Antibody mutations at the surface of a Roadblock/LAMTOR2 domain

The target was a Roadblock/LAMTOR2 domain-containing protein from Nitrososphaerota: MEKEELCNSIKKLDTMIRFVGLINNKGHLVAGGMNEGKKTLEDTKKDEMLYMELALRVRMRQEFDSELGPVRFAMSYRDKVVVMSFPVDKEILLVSAERDINFSKLAFDALKIIEQYLK

The starting antibody Fv, numbered sequentially along each chain (H: heavy, L: light, target residues unprefixed), was: VH: QVQLQQSGPRLVRPSQTLSLTCAISGDSVSSSSYYWSWIRQSPSRGLEWLGRTQVGSSRSDDYAVSVKSRITVNPDTSRNQFTLQLNSVTPEDTALYYCARITVGPFSFGDPFEYWGQGTLVTVSS VL: QSALTQPASVSGSPGQSITISCTGTSSDPRLYDFVSWYQQHPDKAPKVLLYEVNKRPSGVSSRFSGSKSGNTASLTISGLQAEDQADYHCSSYLSGGRYVFGGGTKLTVL

A model of the two together, with the target as the first chain:
């Protein structure tokens, strides 16, 4: 399964999913995402800042892997959006969705697809 | 710079299929950053959202419950347009029909209808 | 079965401020985080004025502002001008791609 196929399979899990993308350890999008129309430089810079923040958070969480085991996913439930991050090899699978989504089902369904991808 | 140009018949007989086209310039129908939508307006019901489609590598369609059994919104990437197909129309489907674009981002929701076509008044009558 | 109720008409004089309400039937205040407002002049398509309650797209005058309280969203037009005479529609985004619109409000500038 290729990286783009991974992202597409995750996107199909629920119509409330807005964004699925793989982000490398420098915060760059390497698969999935949105097919951007005409973006300003400010829009691009804003997206990169957010992706970098998510990559940094994964590094911080891995500090406790020897005691707690590896992180399988992390989630922020916000007033207007649900954001999930899943470590996948050296990358982060980022998912955003509407706040009314069944986030428990989404998380575990996504983990199953990630496990098949990594085989 | 984005323009949505509508075309299609203005008179449709009851029980037939209403078909309208929205041609896009200044943008791509296949962009995953957009939903392409149909909305209609009548004196009795006001504005009414009908349905939308998002193209990209994984197509996503959403339809209003009131028309869900009769409606299809179809993108056509080769012509850079999208169509409304509403089956089995009745006089209650008489309305001014608009196509419209929604821009979505990875972390914003509740997105407005930013750009609208010029509108097509469709009468459903014997 | 409109989920959003607007007054049928409002009026004001040039230079005044007016407010148009948009009231839903649900008591869940989260359902009103995604209210948008549209201006529609006669024989024209609607034009977005506000989204997410109070966010203003580029090119929309700062005279247009929005707020919400409980199950009511409000559009305020300050410094009323003759060209503000139009129909005004609110909408709310529900989950799963669904939108609902209010019945519309005709604003007359006296």
């Amino acid at each position: 399964m290729e990286k783009e196929e991974l992202c597409n399979s995750i996107k199909k899990l629920d119509t409330m999913i807005r964004f699925v993308g793989l982000i490398n350890n420098k915060g760059h999008l390497v698969a999935g995402g949105m097919n951007e129309g005409k973006k300003t430089l400010e829009d691009t810079k804003k997206d990169e800042m957010l992706y970098m923040e998510l990559a940094l958070r994964v590094r911080m969480r891995q500090e406790f892997d020897s005691e707690l085991g590896p992180v399988r996913f992390a989630m922020s439930y916000r007033d207007k959006v649900v954001v999930m991050s899943f470590p996948v090899d050296k990358e982060i699978l980022l998912v955003s969705a509407e706040r009314d989504i069944n986030f428990s089902k989404l998380a575990f369904d996504a983990l199953k697809i990630i496990e098949q991808y990594l085989k | 710079q984005v323009q949505l140009q509508q075309s299609g018949p203005r008179l449709v007989r009851p029980s037939q299929t209403l078909s309208l086209t929205c041609a896009i310039s200044g943008d791509s129908v296949s962009s995953s950053s957009y939903y392409w939508s149909w909305i209609r307006q009548s004196p009795s019901r006001g504005l009414e959202w009908l349905g939308r489609t998002q193209v990209g590598s994984s197509r996503s369609d959403d339809y209003a419950v009131s028309v869900k059994s009769r409606i299809t919104v179809n993108p056509d990437t080769s012509r850079n347009q999208f169509t409304l197909q509403l089956n089995s129309v009745t006089p209650e489907d008489t309305a001014l029909y608009y196509c419209a674009r929604i821009t979505v981002g990875p972390f914003s929701f509740g997105d407005p209808f930013e750009y609208w076509g010029q509108g097509t008044l469709v009468t459903v009558s014997s | 079965q409109s989920a959003l109720t607007q007054p049928a008409s409002v009026s004001g004089s040039p230079g005044q401020s007016i407010t148009i309400s948009c009231t839903g039937t649900s008591s869940d205040p989260r359902l009103y985080d995604f209210v948008s407002w549209y201006q529609q002049h006669p024989d024209k398509a609607p034009k977005v004025l506000l989204y997410e309650v109070n966010k203003r797209p580029s090119g929309v005058s700062s005279r247009f502002s929005g707020s919400k309280s409980g199950n009511t969203a409000s559009l305020t037009i300050s410094g009323l001008q003759a060209e503000d005479q139009a129909d005004y529609h609110c909408s709310s985004y529900l989950s799963g791609g669904r939108y609902v619109f209010g019945g519309g409000t005709k604003l007359t500038v006296l």

Every structure and every effect on binding described here came from computation, not from experiment.

The first mutant changed H:serine 33 to threonine, H:serine 108 to glycine, L:tyrosine 93 to glutamate and L:serine 95 to phenylalanine. H:Ser33 had hydrogen-bonded to the Asn35 backbone, and the H:Ser108 backbone to Arg18. L:Tyr93 had packed against and hydrogen-bonded to Glu98, while L:Ser95 only grazed the target. With these mutations made, the antibody was predicted to bind worse. No reliable pose emerged. Glutamate may have been repelled by Glu98, but the four effects could not be separated.

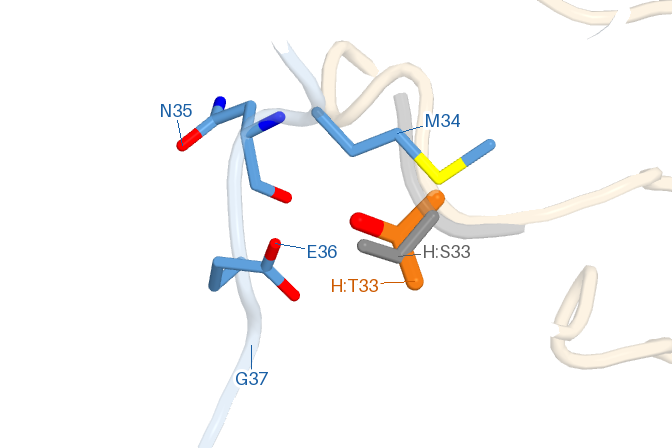
H:serine 33 to threonine is overlaid on the earlier pose near Met34 and Asn35, with the old side chain gray, the new one orange and target residues blue. Dashes in these pictures mark polar contacts in a single prediction; the text goes by what most predictions agree on, which may be fewer bonds.

Next came H:phenylalanine 107 to aspartate, in CDR-H3, where the ring had rested against Leu50, Val83 and Ser96. Binding was evaluated, and the mutation was predicted to hurt it severely. The antibody could not be placed with confidence. A short, charged side chain probably gave up the ring's packing and paid to shed water in a largely hydrophobic site.

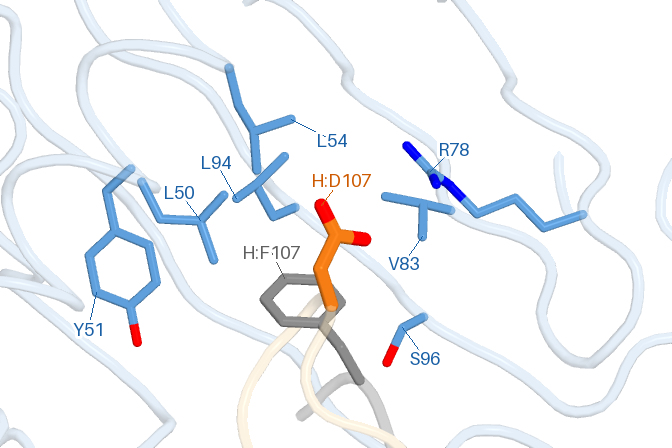
H:phenylalanine 107 to aspartate is shown with Leu50, Val83 and Ser96.

Another mutant combined H:serine 31 to alanine, H:serine 33 to leucine, L:tyrosine 93 to leucine and L:serine 95 to histidine. H:Ser31 and L:Ser95 had only brushed the target, whereas H:Ser33 and L:Tyr93 had hydrogen-bonded to Asn35 and Glu98, respectively. In this mutant, the modelled interaction was disfavoured. Losing those hydroxyl groups was a plausible cause, though no dependable structure supported it.

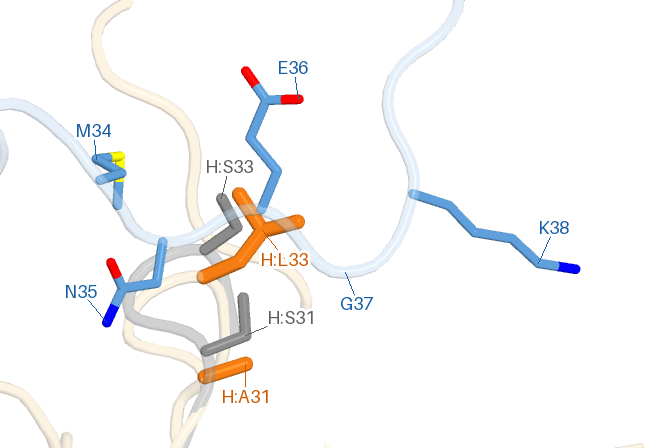
H:serine 31 to alanine and H:serine 33 to leucine appear beside Met34 through Lys38.

H:valine 104 to tyrosine altered a CDR-H3 residue that had lain against Arg18. The predicted outcome was a steep decline. The pose was uncertain, but the long, rigid ring may have been too bulky for the space valine occupied.

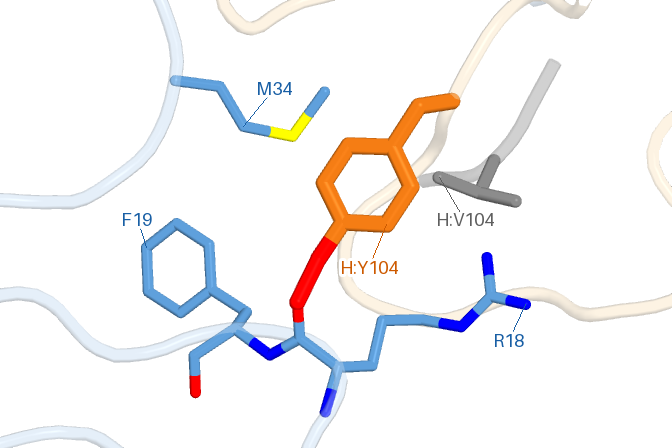
H:valine 104 to tyrosine is shown with Arg18, Phe19 and Met34.

H:serine 33 to threonine was then tried alone, at the CDR-H1 position bonded to the Asn35 backbone. With this change, the antibody was expected to bind about equally well. Threonine packed against Met34 instead, apparently a fair exchange for the hydrogen bond. This suggested that the first mutant's decline had involved its other mutations. The starting design remained the current lead.

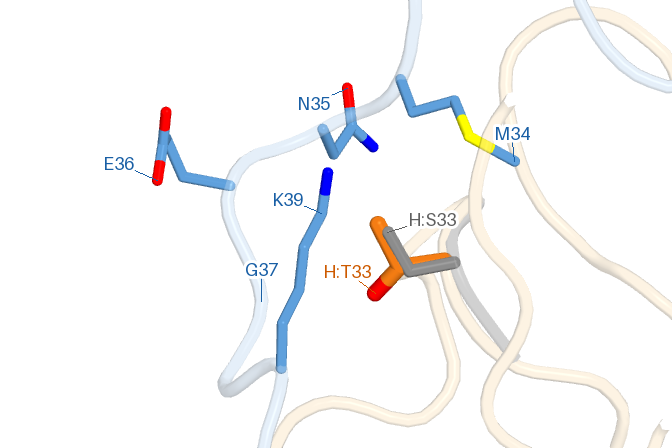
H:serine 33 to threonine appears beside Met34, Asn35 and Glu36.

H:valine 104 to isoleucine revisited the residue resting on Arg18. On evaluation, the mutation helped predicted binding, and this mutant became the current lead. Isoleucine kept the Arg18 contact and also reached Met34. One extra carbon probably extended the nonpolar packing without tyrosine's bulk.

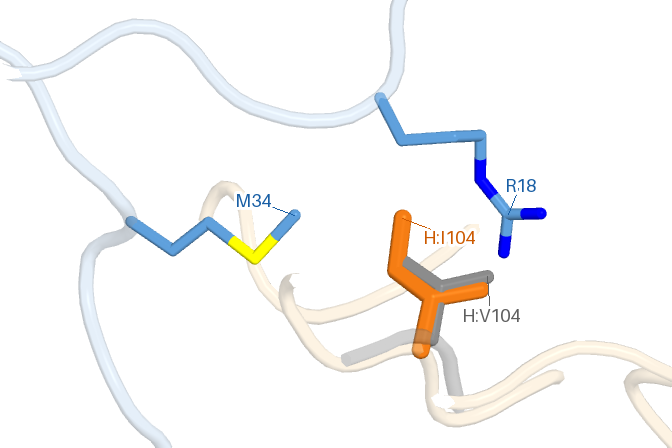
H:valine 104 to isoleucine is shown with Arg18 and Met34.

The next mutant carried H:glycine 26 to alanine, H:serine 31 to aspartate, H:phenylalanine 107 to tryptophan and L:arginine 30 to serine. In the current lead, H:Gly26 skimmed Lys38, H:Ser31 bonded to the Asn35 backbone, and H:Phe107 sat among Leu50, Tyr51, Val83, Leu94 and Ser96. L:Arg30 lay against Arg99, bonding through its backbone despite their like charges. Interaction was predicted to be strongly disfavoured. No trustworthy pose resulted, so crowding by tryptophan was only one possible cause.

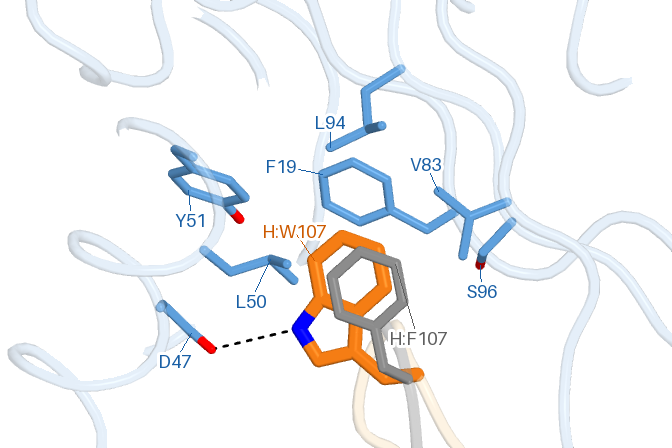
H:phenylalanine 107 to tryptophan appears among Leu50, Tyr51, Val83 and Leu94.

L:proline 29 to valine changed a CDR-L1 residue with no lasting target contact. The computed outcome was a large decline in binding, with no well-defined pose. Contacts did not explain this. Proline restricts the backbone, so it may have held the loop in shape for its neighbours.

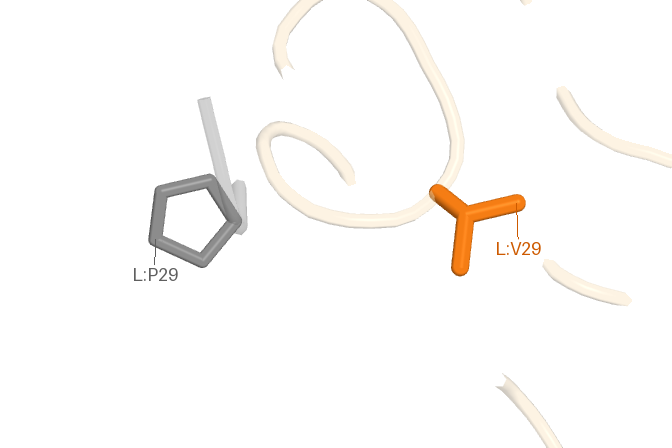
L:proline 29 to valine is overlaid on the earlier pose, with no target residue close enough to draw.

Another mutant joined H:threonine 103 to glutamine, H:isoleucine 104 to leucine, H:glycine 105 to glutamine and L:tyrosine 32 to arginine. H:Ile104 had packed against Arg18 and Met34, H:Gly105 had grazed Met34, and the other two had made no steady contact. With these mutations, the antibody was predicted to bind better, and all four were carried forward.

H:Gln103 reached Lys39 and Leu41 and hydrogen-bonded to Thr40. H:Leu104 kept isoleucine's partners, the H:Gln105 backbone bonded to Arg18, and L:Arg32 found no steady partner. Elsewhere, H:Phe107 traded Val83 for Phe19, H:Asp27 bonded to the Lys38 backbone, and L:Arg30 lost its packing and bond with Arg99. A broader CDR-H3 footprint probably helped, though no single mutation could be credited.

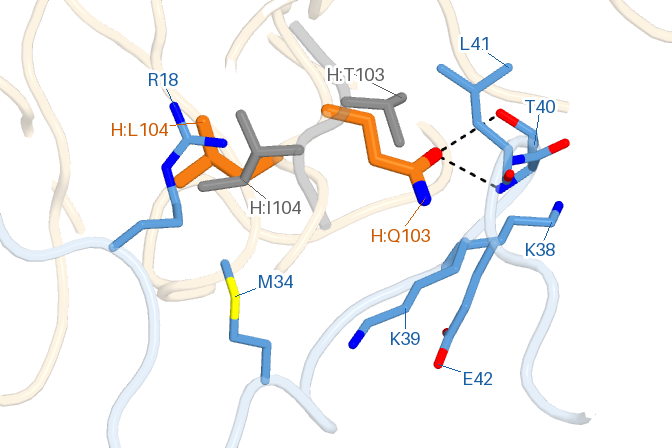
H:isoleucine 104 to leucine and H:threonine 103 to glutamine are shown with Arg18, Met34 and Lys38 through Glu42.

H:glutamate 114 to asparagine replaced a CDR-H3 residue that had hydrogen-bonded to Thr40 and leaned on Leu41. When evaluated, it helped modelled binding and joined the current lead. Yet asparagine scarcely reached Leu41, and H:Asp27 and H:Tyr34 lost their bonds to Lys38, so the contacts did not account for the gain. Removing a negative charge near the loop bearing Glu42 was one tentative explanation.

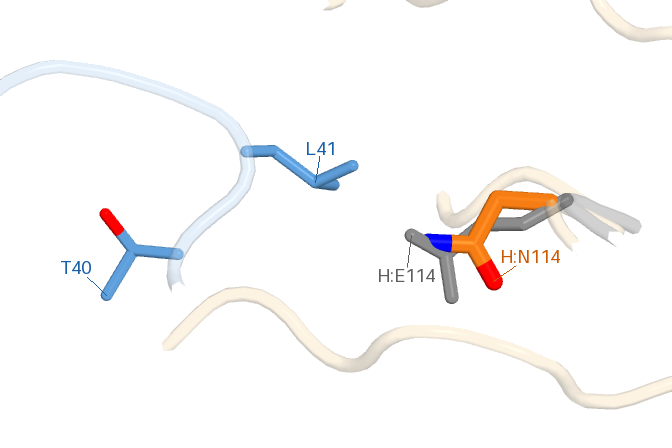
H:glutamate 114 to asparagine appears beside Thr40 and Leu41.

H:aspartate 111 to arginine reversed the charge of a CDR-H3 residue salt-bridged to Arg18. In this mutant, the predicted interaction was disfavoured. The new arginine made no stable contact, while H:Gln103 lost Leu41 and H:Phe107 lost Phe19. The likeliest reason was that Arg18 had been deprived of its countercharge.

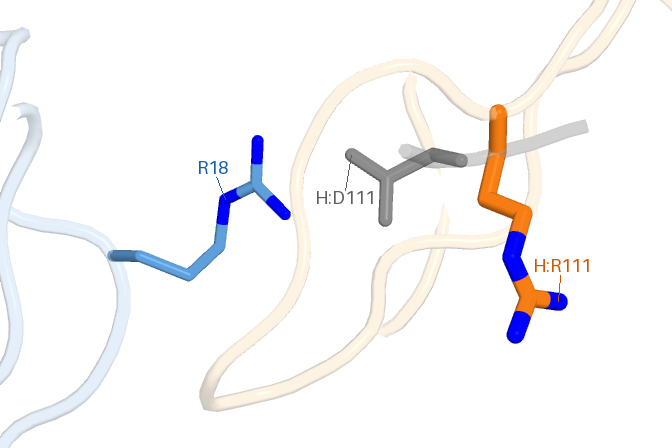
H:aspartate 111 to arginine is shown with Arg18.

A CDR-H3 mutant combined H:glutamine 103 to methionine, H:phenylalanine 107 to tryptophan, H:serine 108 to alanine and H:phenylalanine 109 to histidine. H:Gln103 had touched Leu41, H:Phe107 had filled the site around Leu50, and the H:Ser108 backbone had bonded to Arg18. H:Phe109 had covered Arg18, Val81, Ala97 and Glu98. The outcome was a sharp fall in predicted binding.

Methionine made no steady contact. Tryptophan stayed in the site and hydrogen-bonded to Asp47, and alanine kept the backbone bond. Histidine bonded to the Lys80 and Arg99 backbones but left Arg18, Val81 and Ala97. The new hydrogen bonds apparently did not repay the lost packing, although no mutation was isolated.

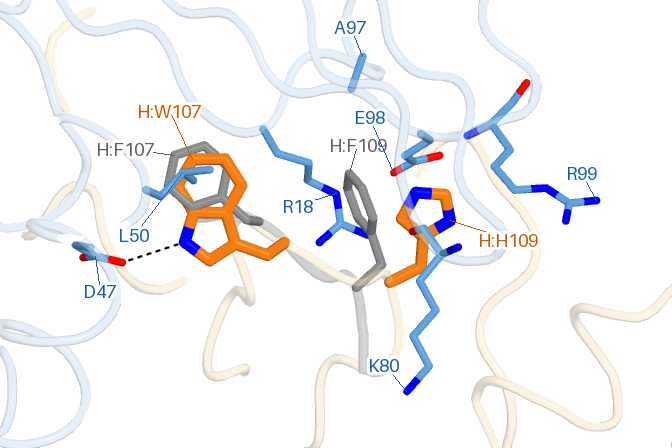
H:phenylalanine 107 to tryptophan and H:phenylalanine 109 to histidine appear with Arg18, Asp47, Leu50, Lys80 and Glu98.

H:phenylalanine 107 to methionine replaced the ring lying against Phe19, Asp47, Leu50, Tyr51, Leu94 and Ser96. With this mutation, the antibody was expected to bind worse. Methionine kept most of these partners but lost Asp47 and Tyr51, both in a helix. A flexible, nonpolar chain probably suited the site better than aspartate had, yet filled it less fully than phenylalanine.

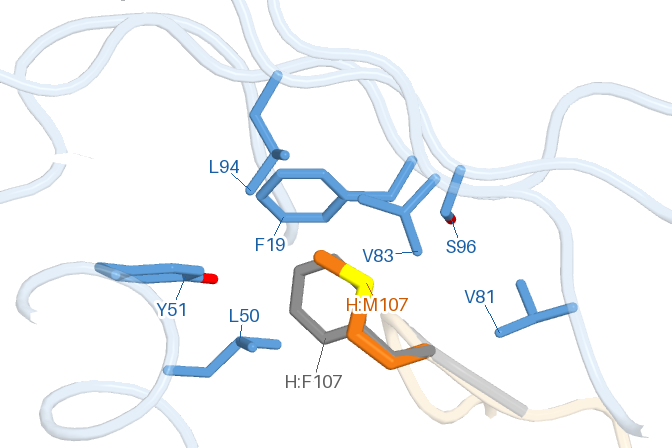
H:phenylalanine 107 to methionine is shown among Phe19, Leu50, Tyr51 and Leu94.

The next mutant brought together H:valine 55 to proline, H:leucine 104 to isoleucine, H:asparagine 114 to glutamate and L:tyrosine 93 to arginine. H:Val55 had lacked a steady partner, H:Leu104 had touched Arg18 and Met34, H:Asn114 had brushed Leu41, and L:Tyr93 had held Glu98. Evaluated together, these mutations hurt predicted binding.

Proline made no steady contact, isoleucine kept only Arg18, and glutamate regained Thr40 and Leu41. L:Arg93 sat near the like-charged Arg18, and the bonds to Glu98 from this position and L:Gly96 disappeared. Every mutant replacing L:Tyr93 had scored worse, hinting that it mattered, but it was never changed alone.

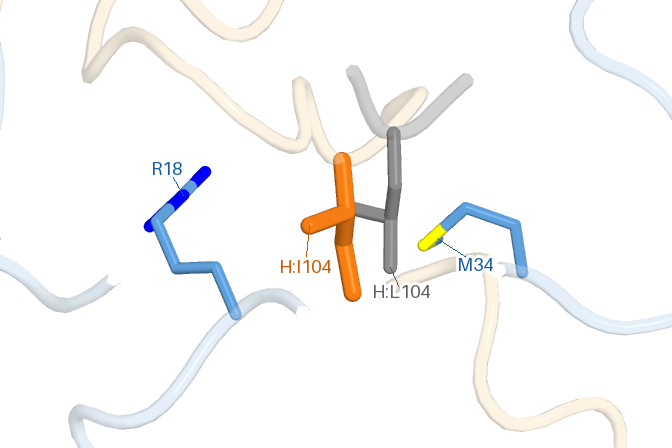
H:leucine 104 to isoleucine appears beside Arg18 and Met34.

Another mutant carried H:serine 33 to histidine, H:phenylalanine 107 to tyrosine, H:phenylalanine 109 to asparagine and L:arginine 30 to glutamate. H:Ser33 had bonded to the Met34 backbone, the phenylalanines had packed around Leu50 and Val81, and L:Arg30 had formed a salt bridge with Asp100. The computed interaction was strongly disfavoured, and no convincing pose was found. Making both hydrophobic anchors more polar may have contributed, as may placing glutamate near Asp100.

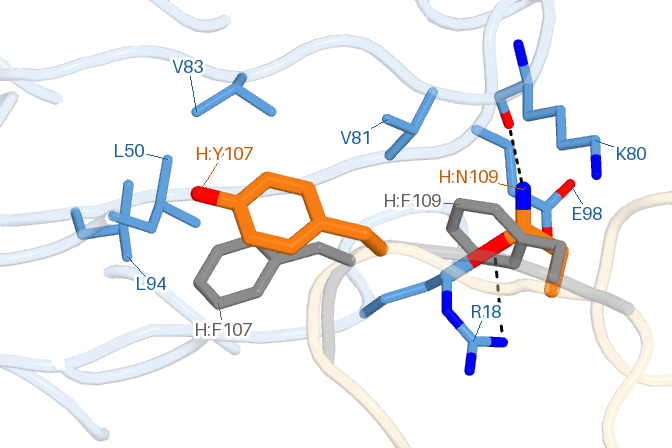
H:phenylalanine 107 to tyrosine and H:phenylalanine 109 to asparagine are shown with Arg18, Leu50, Val81 and Leu94.

The best design overall carried H:Gln103, H:Leu104, H:Gln105, H:Asn114 and L:Arg32. It was predicted to bind far better than the start, with moderate confidence in its interface.

Its sequence was: VH: QVQLQQSGPRLVRPSQTLSLTCAISGDSVSSSSYYWSWIRQSPSRGLEWLGRTQVGSSRSDDYAVSVKSRITVNPDTSRNQFTLQLNSVTPEDTALYYCARIQLQPFSFGDPFNYWGQGTLVTVSS VL: QSALTQPASVSGSPGQSITISCTGTSSDPRLRDFVSWYQQHPDKAPKVLLYEVNKRPSGVSSRFSGSKSGNTASLTISGLQAEDQADYHCSSYLSGGRYVFGGGTKLTVL

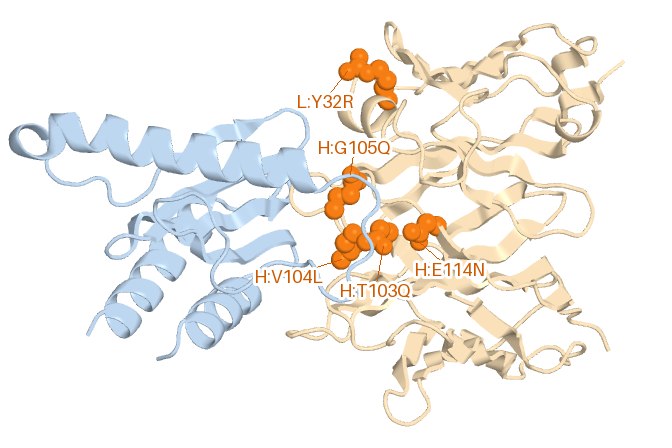
The whole final complex shows the target in pale blue, the antibody in pale orange and side chains differing from the start as orange spheres.

The predictions favoured an interface centred on CDR-H3, with H:Phe107 among Phe19, Leu50, Tyr51 and Leu94, and H:Phe109 over Val81 and Ala97. Around Arg18, they favoured acidic H:Asp111, backbone hydrogen bonds, and a medium aliphatic side chain, leucine or isoleucine, at H:104. Asparagine was preferred to glutamate at H:114. Support for H:Phe109, the two new glutamines and L:Tyr93 against Glu98 was less direct, coming only from combined mutations. The predictions argued against a charged or flexible replacement for H:Phe107, a bulky ring at H:104, a positive charge at H:111, and loss of L:Pro29, even though that proline made no steady contact with the target.